We started with an antibody Fv that sat against an ArsR/SmtB family transcription factor from Actinomycetes, with loops from both its chains touching the target.

The target sequence: MDRSTAKIFEALGDPVRRFILELVAADEQPAGAVVAAVQQRAPISQPGVSQQRKVLRGAGLVSVRAEGPRRLVARDPPGVDAARA

The starting design: VH: DVQLQESGPSLVKPSQTLSLTCSVTGDSISSGRNSWIRKFPGNRLEYMGYVRGEGRQNYNPSLKSRISITRDTSKNQYYLDLNSVTTEDTATYYCANSRRRYWGQGTLVTVSA VL: DIVLTQSPATLSVTPGNSVSLSCRASQSVVMILHWYQQKSHESPRLLIKFASTSESGIPSRFSGSGSGTDFTLSINSVETEDFGMYFCQQSLSFPFTFGGGTKLEIK

Backbone model:
Amino acid sequence: MDRSTAKIFEALGDPVRRFILELVAADEQPAGAVVAAVQQRAPISQPGVSQQRKVLRGAGLVSVRAEGPRRLVARDPPGVDAARA
Amino acid sequence: DVQLQESGPSLVKPSQTLSLTCSVTGDSISSGRNSWIRKFPGNRLEYMGYVRGEGRQNYNPSLKSRISITRDTSKNQYYLDLNSVTTEDTATYYCANSRRRYWGQGTLVTVSA
Amino acid sequence: DIVLTQSPATLSVTPGNSVSLSCRASQSVVMILHWYQQKSHESPRLLIKFASTSESGIPSRFSGSGSGTDFTLSINSVETEDFGMYFCQQSLSFPFTFGGGTKLEIK
């Protein structure tokens, strides 16, 4: 198992991170909306949500882009597909 | 200039499989999320599900064992198969891209004996 | 499933007047609520995303507001081209769901 695949497995081991991925699976979402949606479902702080998003970003599973004053979180083309290639 | 176009039969008999194709031009289906949505008579919309460019799928539980959404990135097409249809599946079927910005024209499919 | 209830079912308006369309969710969707327009014989068109963010190319007379369970689409100074159906849609919880629609017609 290469290092990229191991990072993906680690990133997907957490229920909050899996929920973030499902939230952004069909559409990109504002970063504030991701935080609010996670906090509605779990007792986690805003810095805690940001930390989970950073883990996903480090695994290549999400990306963040700016659109005016908003930051939009999207599912990145999956590192899982890259690992299978 | 992204365009989506649905194609397939306009009439399907009960118990058969409804099969539709979405042909996409102006953008690649490999980089996004590729959805099917239907509009019943009476203007009720239902999100059926999607397939991502890498092949991951998510389906409305109301359709769970009957639905399959697949893609062929080399043809830039994705597909809907809905098994065991009834007259309740009569609807206008739309394909739509990942940001719901571009929708196909829609195709009316009637399920009738 | 999250149920979205739109009201009124039909809204008759004289061009030049302003209107508000309501969408109420059966549970909080935070602000992950979108508005579509569908004119006769056309495909749906995204107007407003995330409760209040206008999609590119949408006239400024369209605006959205609300959060949680209560959302409003406002159309300032309605034009004859605005006639048609309006739907809200949530994408917080899968399956994503649509409201039943509001028909905007010219009085």

I'll mark binder residues HC or LC, for heavy or light chain, numbered sequentially along each. Unmarked residues are the target's. The HC met the loop around D27 and E28, along with R75, while the LC covered P30 and the helix bearing A33. Every structure and outcome here was computed, so experiments might tell a different story.

The first mutant combined LC M31L and LC L92V. The methionine had rested on P30 and A33, and the leucine had grazed L23 and A37. The predicted change in binding was a decrease. No reliable pose emerged, so I couldn't assign blame, and the starting design stayed.

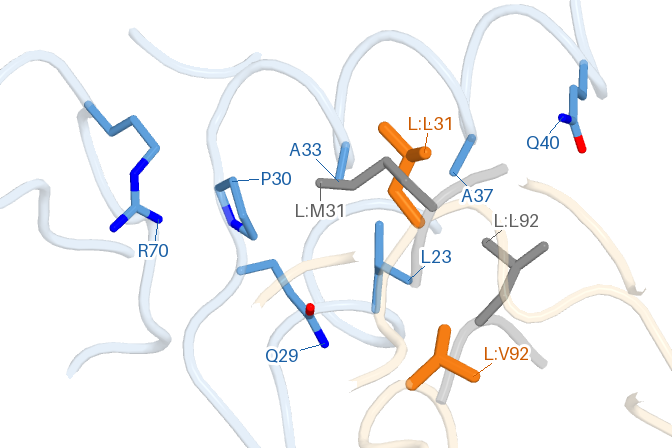
LC L92V and LC M31L near L23, P30, A33 and A37, with old side chains gray, new ones orange and target residues blue. Only one of the repeated predictions is pictured each time, with dashes for its possible hydrogen bonds; a bond that most other predictions lack is treated as absent in the text.

Next came HC R52N with LC S28G. The arginine had lain against the like-charged R75, and the serine had hydrogen-bonded to Q40. The computed consequence for complex formation was no real difference. Neither replacement held a steady contact, so perhaps the originals mattered little, or relieving repulsion offset the lost bond.

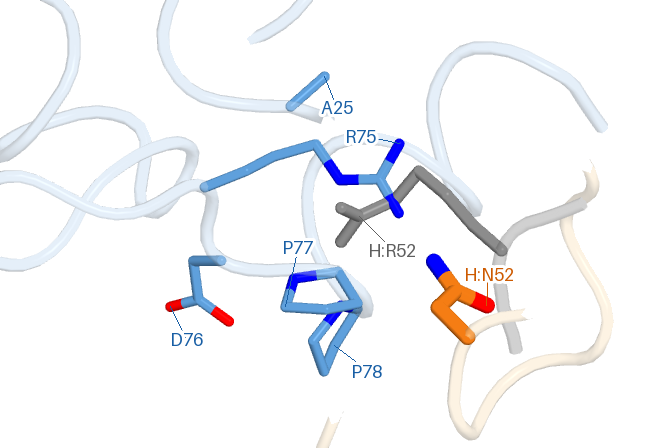
HC R52N near R75, D76 and P77.

LC F50S replaced a ring that had lain on P30. This mutant's predicted binding was weaker than that of the best design so far. Its placement was uncertain, but aromatic rings stack well on proline, and serine was probably too small to substitute.

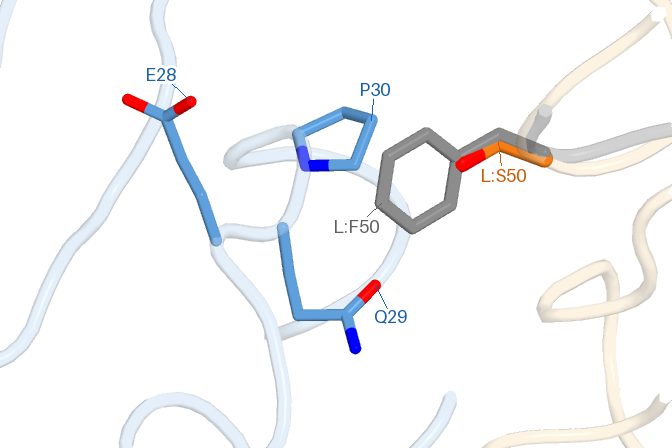
LC F50S near E28, Q29 and P30.

LC S93L changed a serine with no steady target contact. By the model's reckoning, this was a stronger binder, and it became the best design so far. The leucine packed against L23, plausibly burying exposed hydrophobic surface. Nearby, LC L92 gained a backbone hydrogen bond to Q29, and LC F94 reached A26.

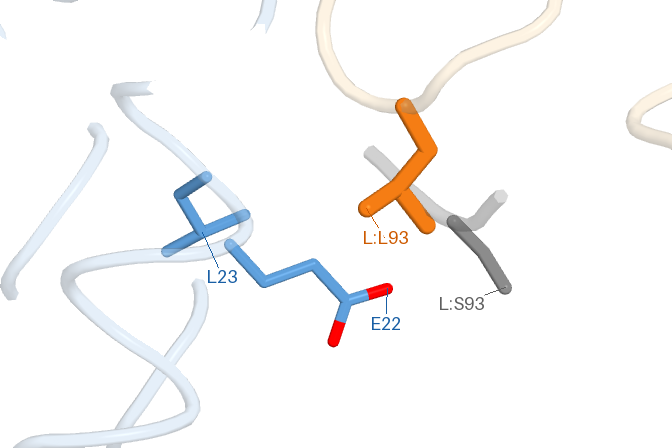
LC S93L near E22 and L23.

Then came HC R100S with LC V30L. The arginine had formed a salt bridge with D27, and the valine had covered A33, A36 and A37. As I read the prediction, this was a loss for binding. The leucine kept all three alanines, but the salt bridge vanished, as did the bond from LC S28 to Q40. I suspected the bridge, though the pair couldn't be separated.

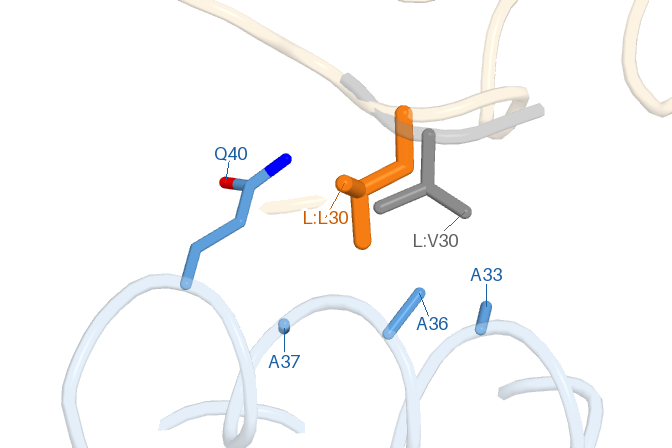
LC V30L near A33, A36, A37 and Q40.

LC I32R came with LC L92I. The isoleucine had touched P30 and A33, while the leucine had touched L23 and bonded through its backbone to Q29. When modeled, the pair appeared to impair binding severely. There was no trustworthy pose. A long, charged arginine may have fitted that nonpolar patch poorly, though either mutation could have contributed.

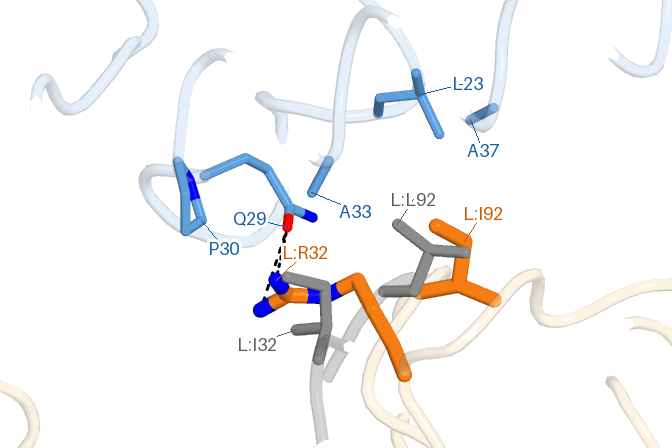
LC I32R and LC L92I near L23, Q29, P30 and A33.

LC L92Y changed that same leucine, beside L23 and Q29, on its own. The predicted change in binding was essentially none. Tyrosine packed on L23 and A37 and hydrogen-bonded to Q40, but the Q29 bond and neighboring contacts with P30 and A26 disappeared. It looked like an even trade.

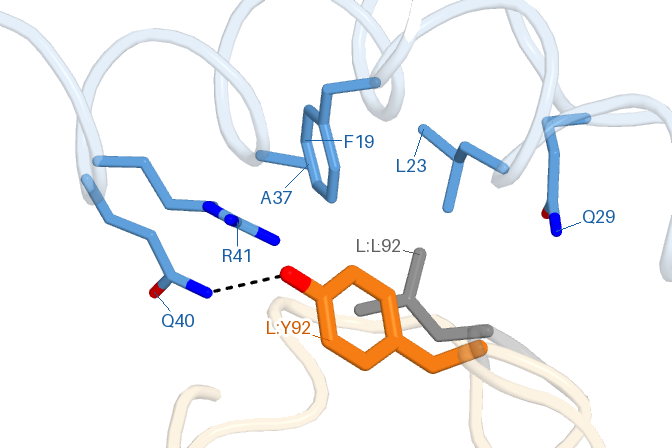
LC L92Y near L23, Q29, A37 and Q40.

LC I32V took one carbon from the side chain lying on P30 and A33. The computed consequence for complex formation was a gain, and this became the best design so far. Valine only brushed Q29, P30 and A33, so the contacts didn't explain it. Perhaps a smaller residue eased crowding.

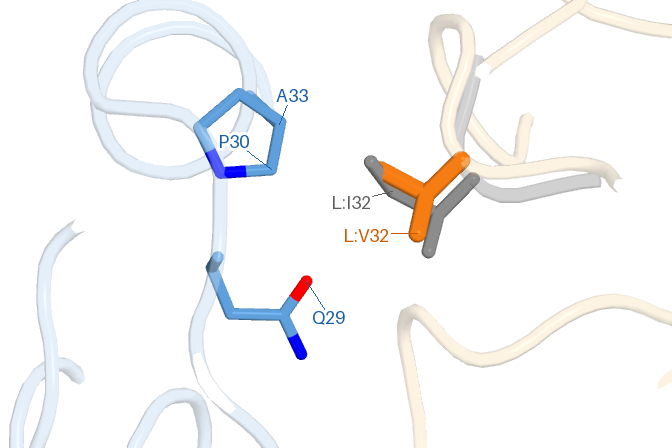
LC I32V near Q29, P30 and A33.

Next, HC R33Y came with LC F96L. The arginine had hydrogen-bonded to the backbone of V24, A25 and A26, and both old residues had packed on A26 and D27. This mutant's predicted binding was far stronger, making it the best design so far. Tyrosine bonded to the backbone of V24 and R75 and lay against D27 and E28, while leucine kept A26. HC Y50 gained contact with A25, and HC R52 and HC N58 bonded to the backbone of R75 and A25, respectively. The HC seemed to seat more closely, though neither mutation could take sole credit.

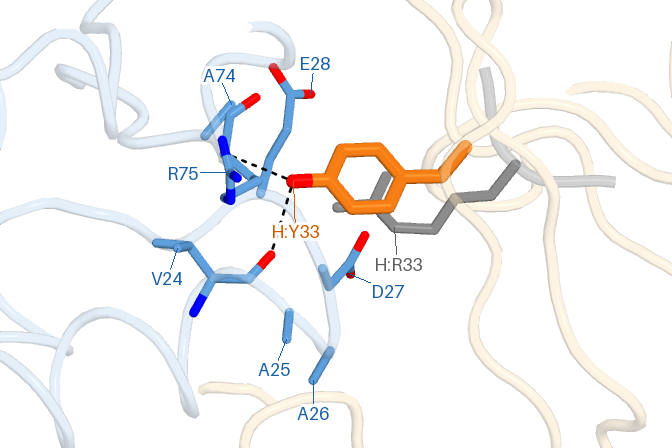
HC R33Y near V24, A25, A26, D27, E28 and R75.

HC R99Y replaced an arginine that had bridged to E28 and E67 while sitting near the positive R65. By the model's reckoning, the mutant bound about as well as the best design so far. Tyrosine packed on E28 and R65 and hydrogen-bonded to the latter, which, with less repulsion, may have repaid the lost salt bridges.

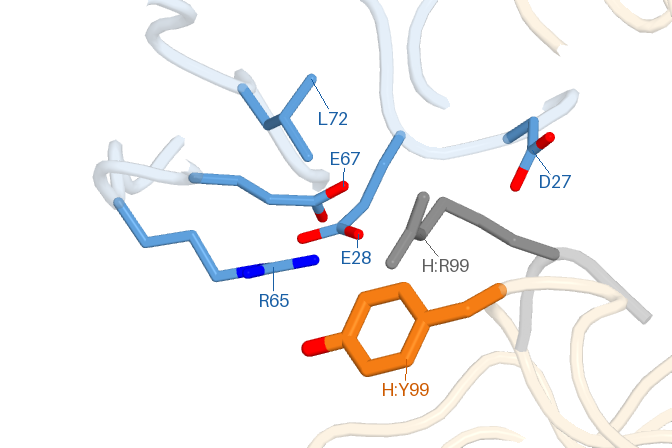
HC R99Y near E28, R65 and E67.

LC M31W enlarged a residue that had touched P30. The way I see it, this was a predicted non-event for binding. Tryptophan spread over P30, G32 and A33, but LC V30 lost A33 and LC F50 lost L72. The extra bulk apparently just redistributed the packing.

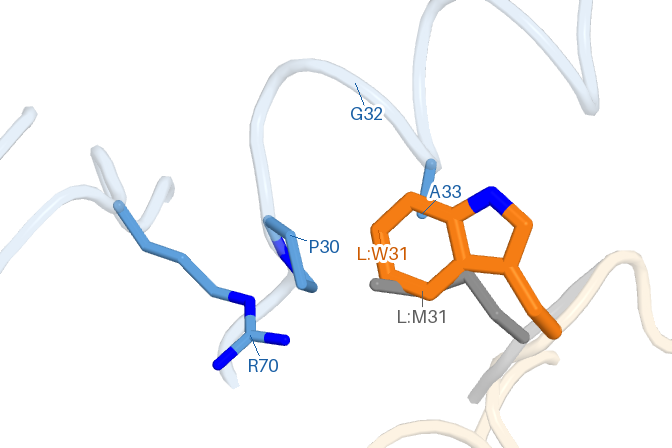
LC M31W near P30, G32 and A33.

LC M31I then came with LC V32K. The methionine had sat on P30, and the valine had skimmed Q29, P30 and A33. In the model, these appeared to weaken binding greatly. Isoleucine made no steady contact. Lysine hydrogen-bonded to Q29 and touched A33, but LC K49 lost its salt bridge to E67. Both pairs with a long, positive residue at LC position 32 had now fared very poorly, suggesting a mismatch without isolating it.

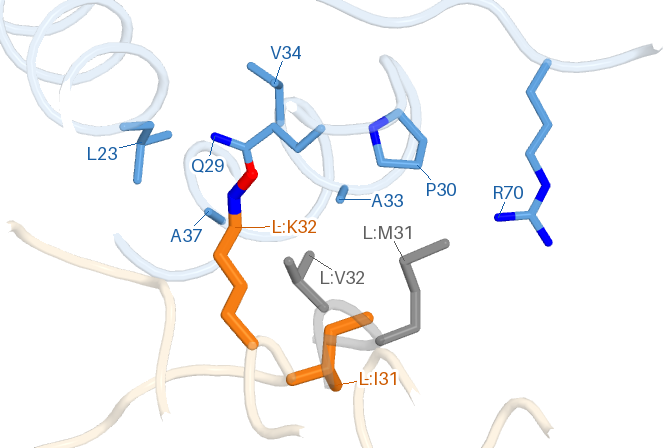
LC V32K and LC M31I near Q29, P30 and A33.

HC R56Q was paired with LC L93I. The arginine had lain against the like-charged R75, and the leucine against E22 and L23. The predicted change in binding was negligible. Glutamine touched R75 and P77, new hydrogen bonds formed to R75, and isoleucine shifted to F19. Another hydrophobic contact on that helix may have served equally well.

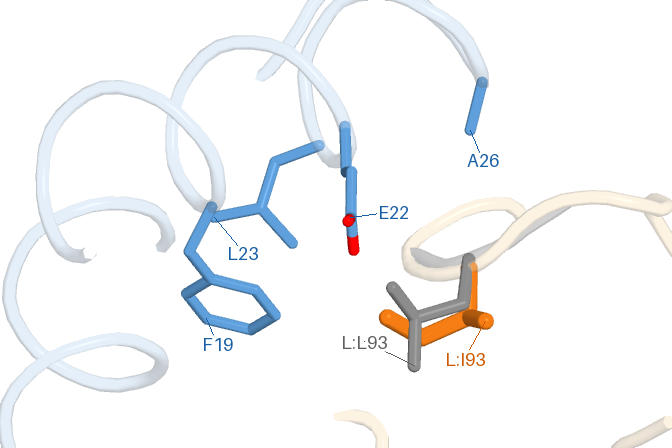
LC L93I near F19, E22 and L23.

HC E54Q removed the charge from a glutamate resting on P77. Computed complex formation showed little difference. Glutamine hydrogen-bonded to D76, and HC R56 formed a salt bridge there too, but such peripheral bonds may gain little over contact with water.

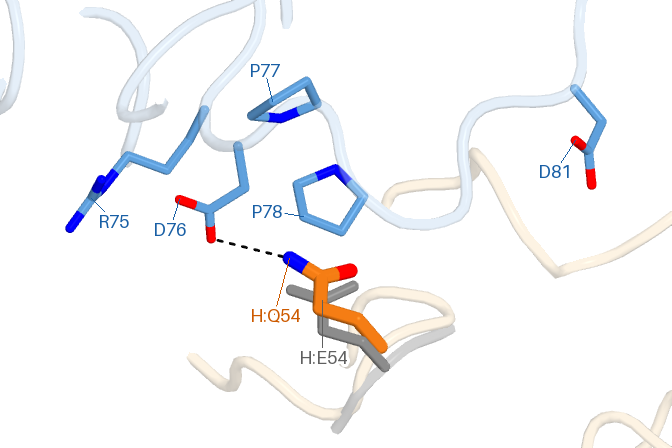
HC E54Q near D76, P77 and D81.

HC E54K reversed that same charge beside P77. This mutant's predicted binding was on par with that of the best design so far. Lysine hardly reached P77, and HC R56 again paired with D76. Charge seemed unimportant at this position.

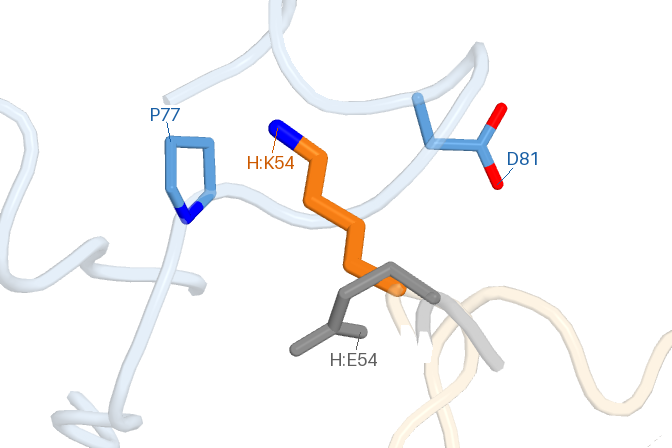
HC E54K near P77 and D81.

HC Y33F removed the hydroxyl from the tyrosine that had bonded to the V24 and R75 backbone and packed on D27 and E28. By the model's reckoning, this was about as good a binder. Phenylalanine kept only the D27 contact, so those hydrogen bonds looked dispensable. Any benefit of tyrosine here more likely came from its ring, or from displacing arginine.

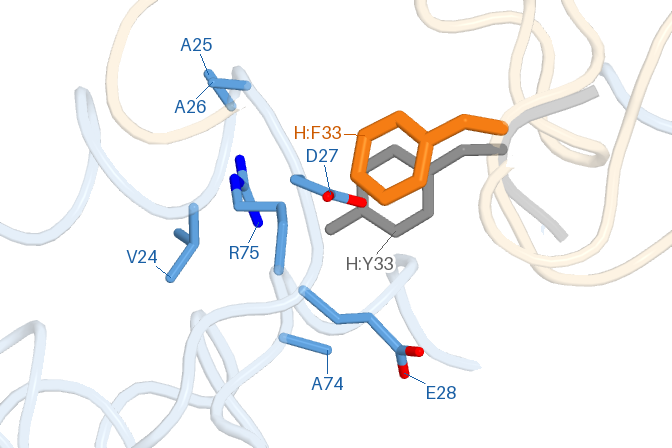
HC Y33F near V24, D27, E28 and R75.

LC K49H changed the framework lysine that had formed a salt bridge with E67. I read the prediction as neutral for binding. Histidine only grazed E67 and R70, but HC R101 took over the bridge, which probably compensated.

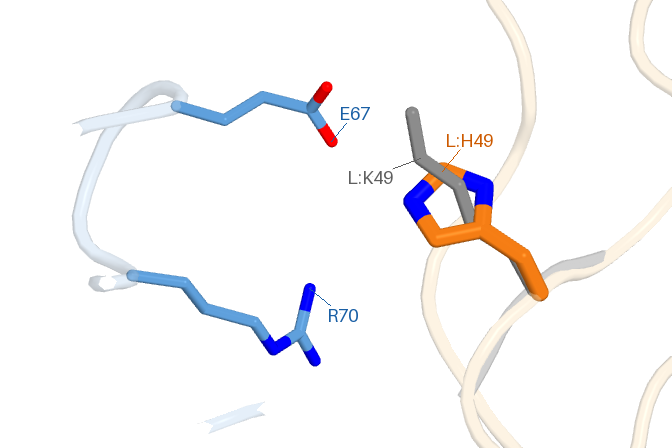
LC K49H near E67 and R70.

HC E54Q returned alongside LC F94N. The glutamate had touched P77, and the phenylalanine A26. As modeled, the pair appeared to leave binding unaffected. Both replacements kept those contacts, suggesting that A26 didn't need a ring at LC position 94.

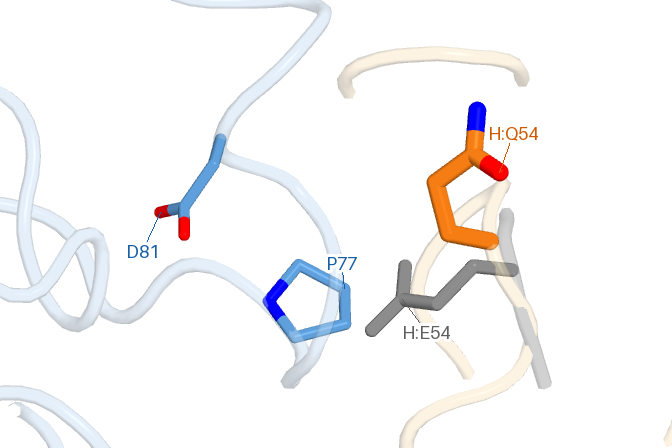
HC E54Q near P77 and D81.

The best design overall therefore carried HC R33Y, LC I32V, LC S93L and LC F96L. It was predicted to bind far better than the start, with a confidently modeled interface.

Its sequence: VH: DVQLQESGPSLVKPSQTLSLTCSVTGDSISSGYNSWIRKFPGNRLEYMGYVRGEGRQNYNPSLKSRISITRDTSKNQYYLDLNSVTTEDTATYYCANSRRRYWGQGTLVTVSA VL: DIVLTQSPATLSVTPGNSVSLSCRASQSVVMVLHWYQQKSHESPRLLIKFASTSESGIPSRFSGSGSGTDFTLSINSVETEDFGMYFCQQSLLFPLTFGGGTKLEIK

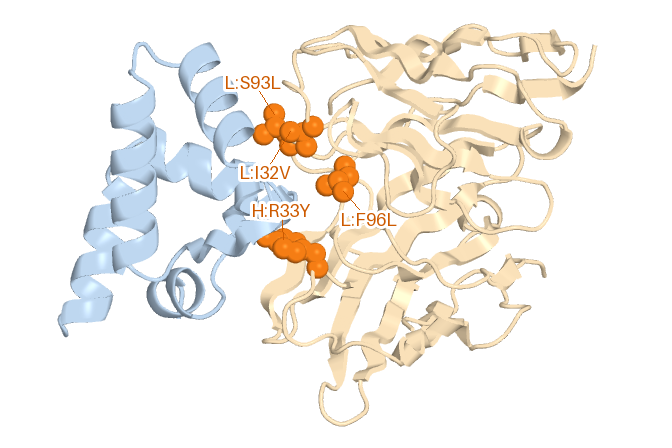
The whole final complex, with the target pale blue, the binder pale orange and side chains that differ from the start as orange spheres.

So what did this target want? The predictions favored a hydrophobic residue at LC position 93 against the L23 helix, a small nonpolar one at LC position 32, and keeping the ring of LC F50 on P30. Around A25 to E28, they favored an aromatic residue at HC position 33 together with leucine at LC position 96. They also leaned toward keeping HC R100 paired with D27 and LC V30 on the helix alanines.

What they argued against was serine at LC position 50 and, on the evidence of paired mutations only, long positive side chains at LC position 32 and branched aliphatic replacements at LC positions 31 and 92. HC positions 54 and 99 and LC position 49 were more forgiving, and extra hydrogen bonds or bulk alone often brought no predicted gain.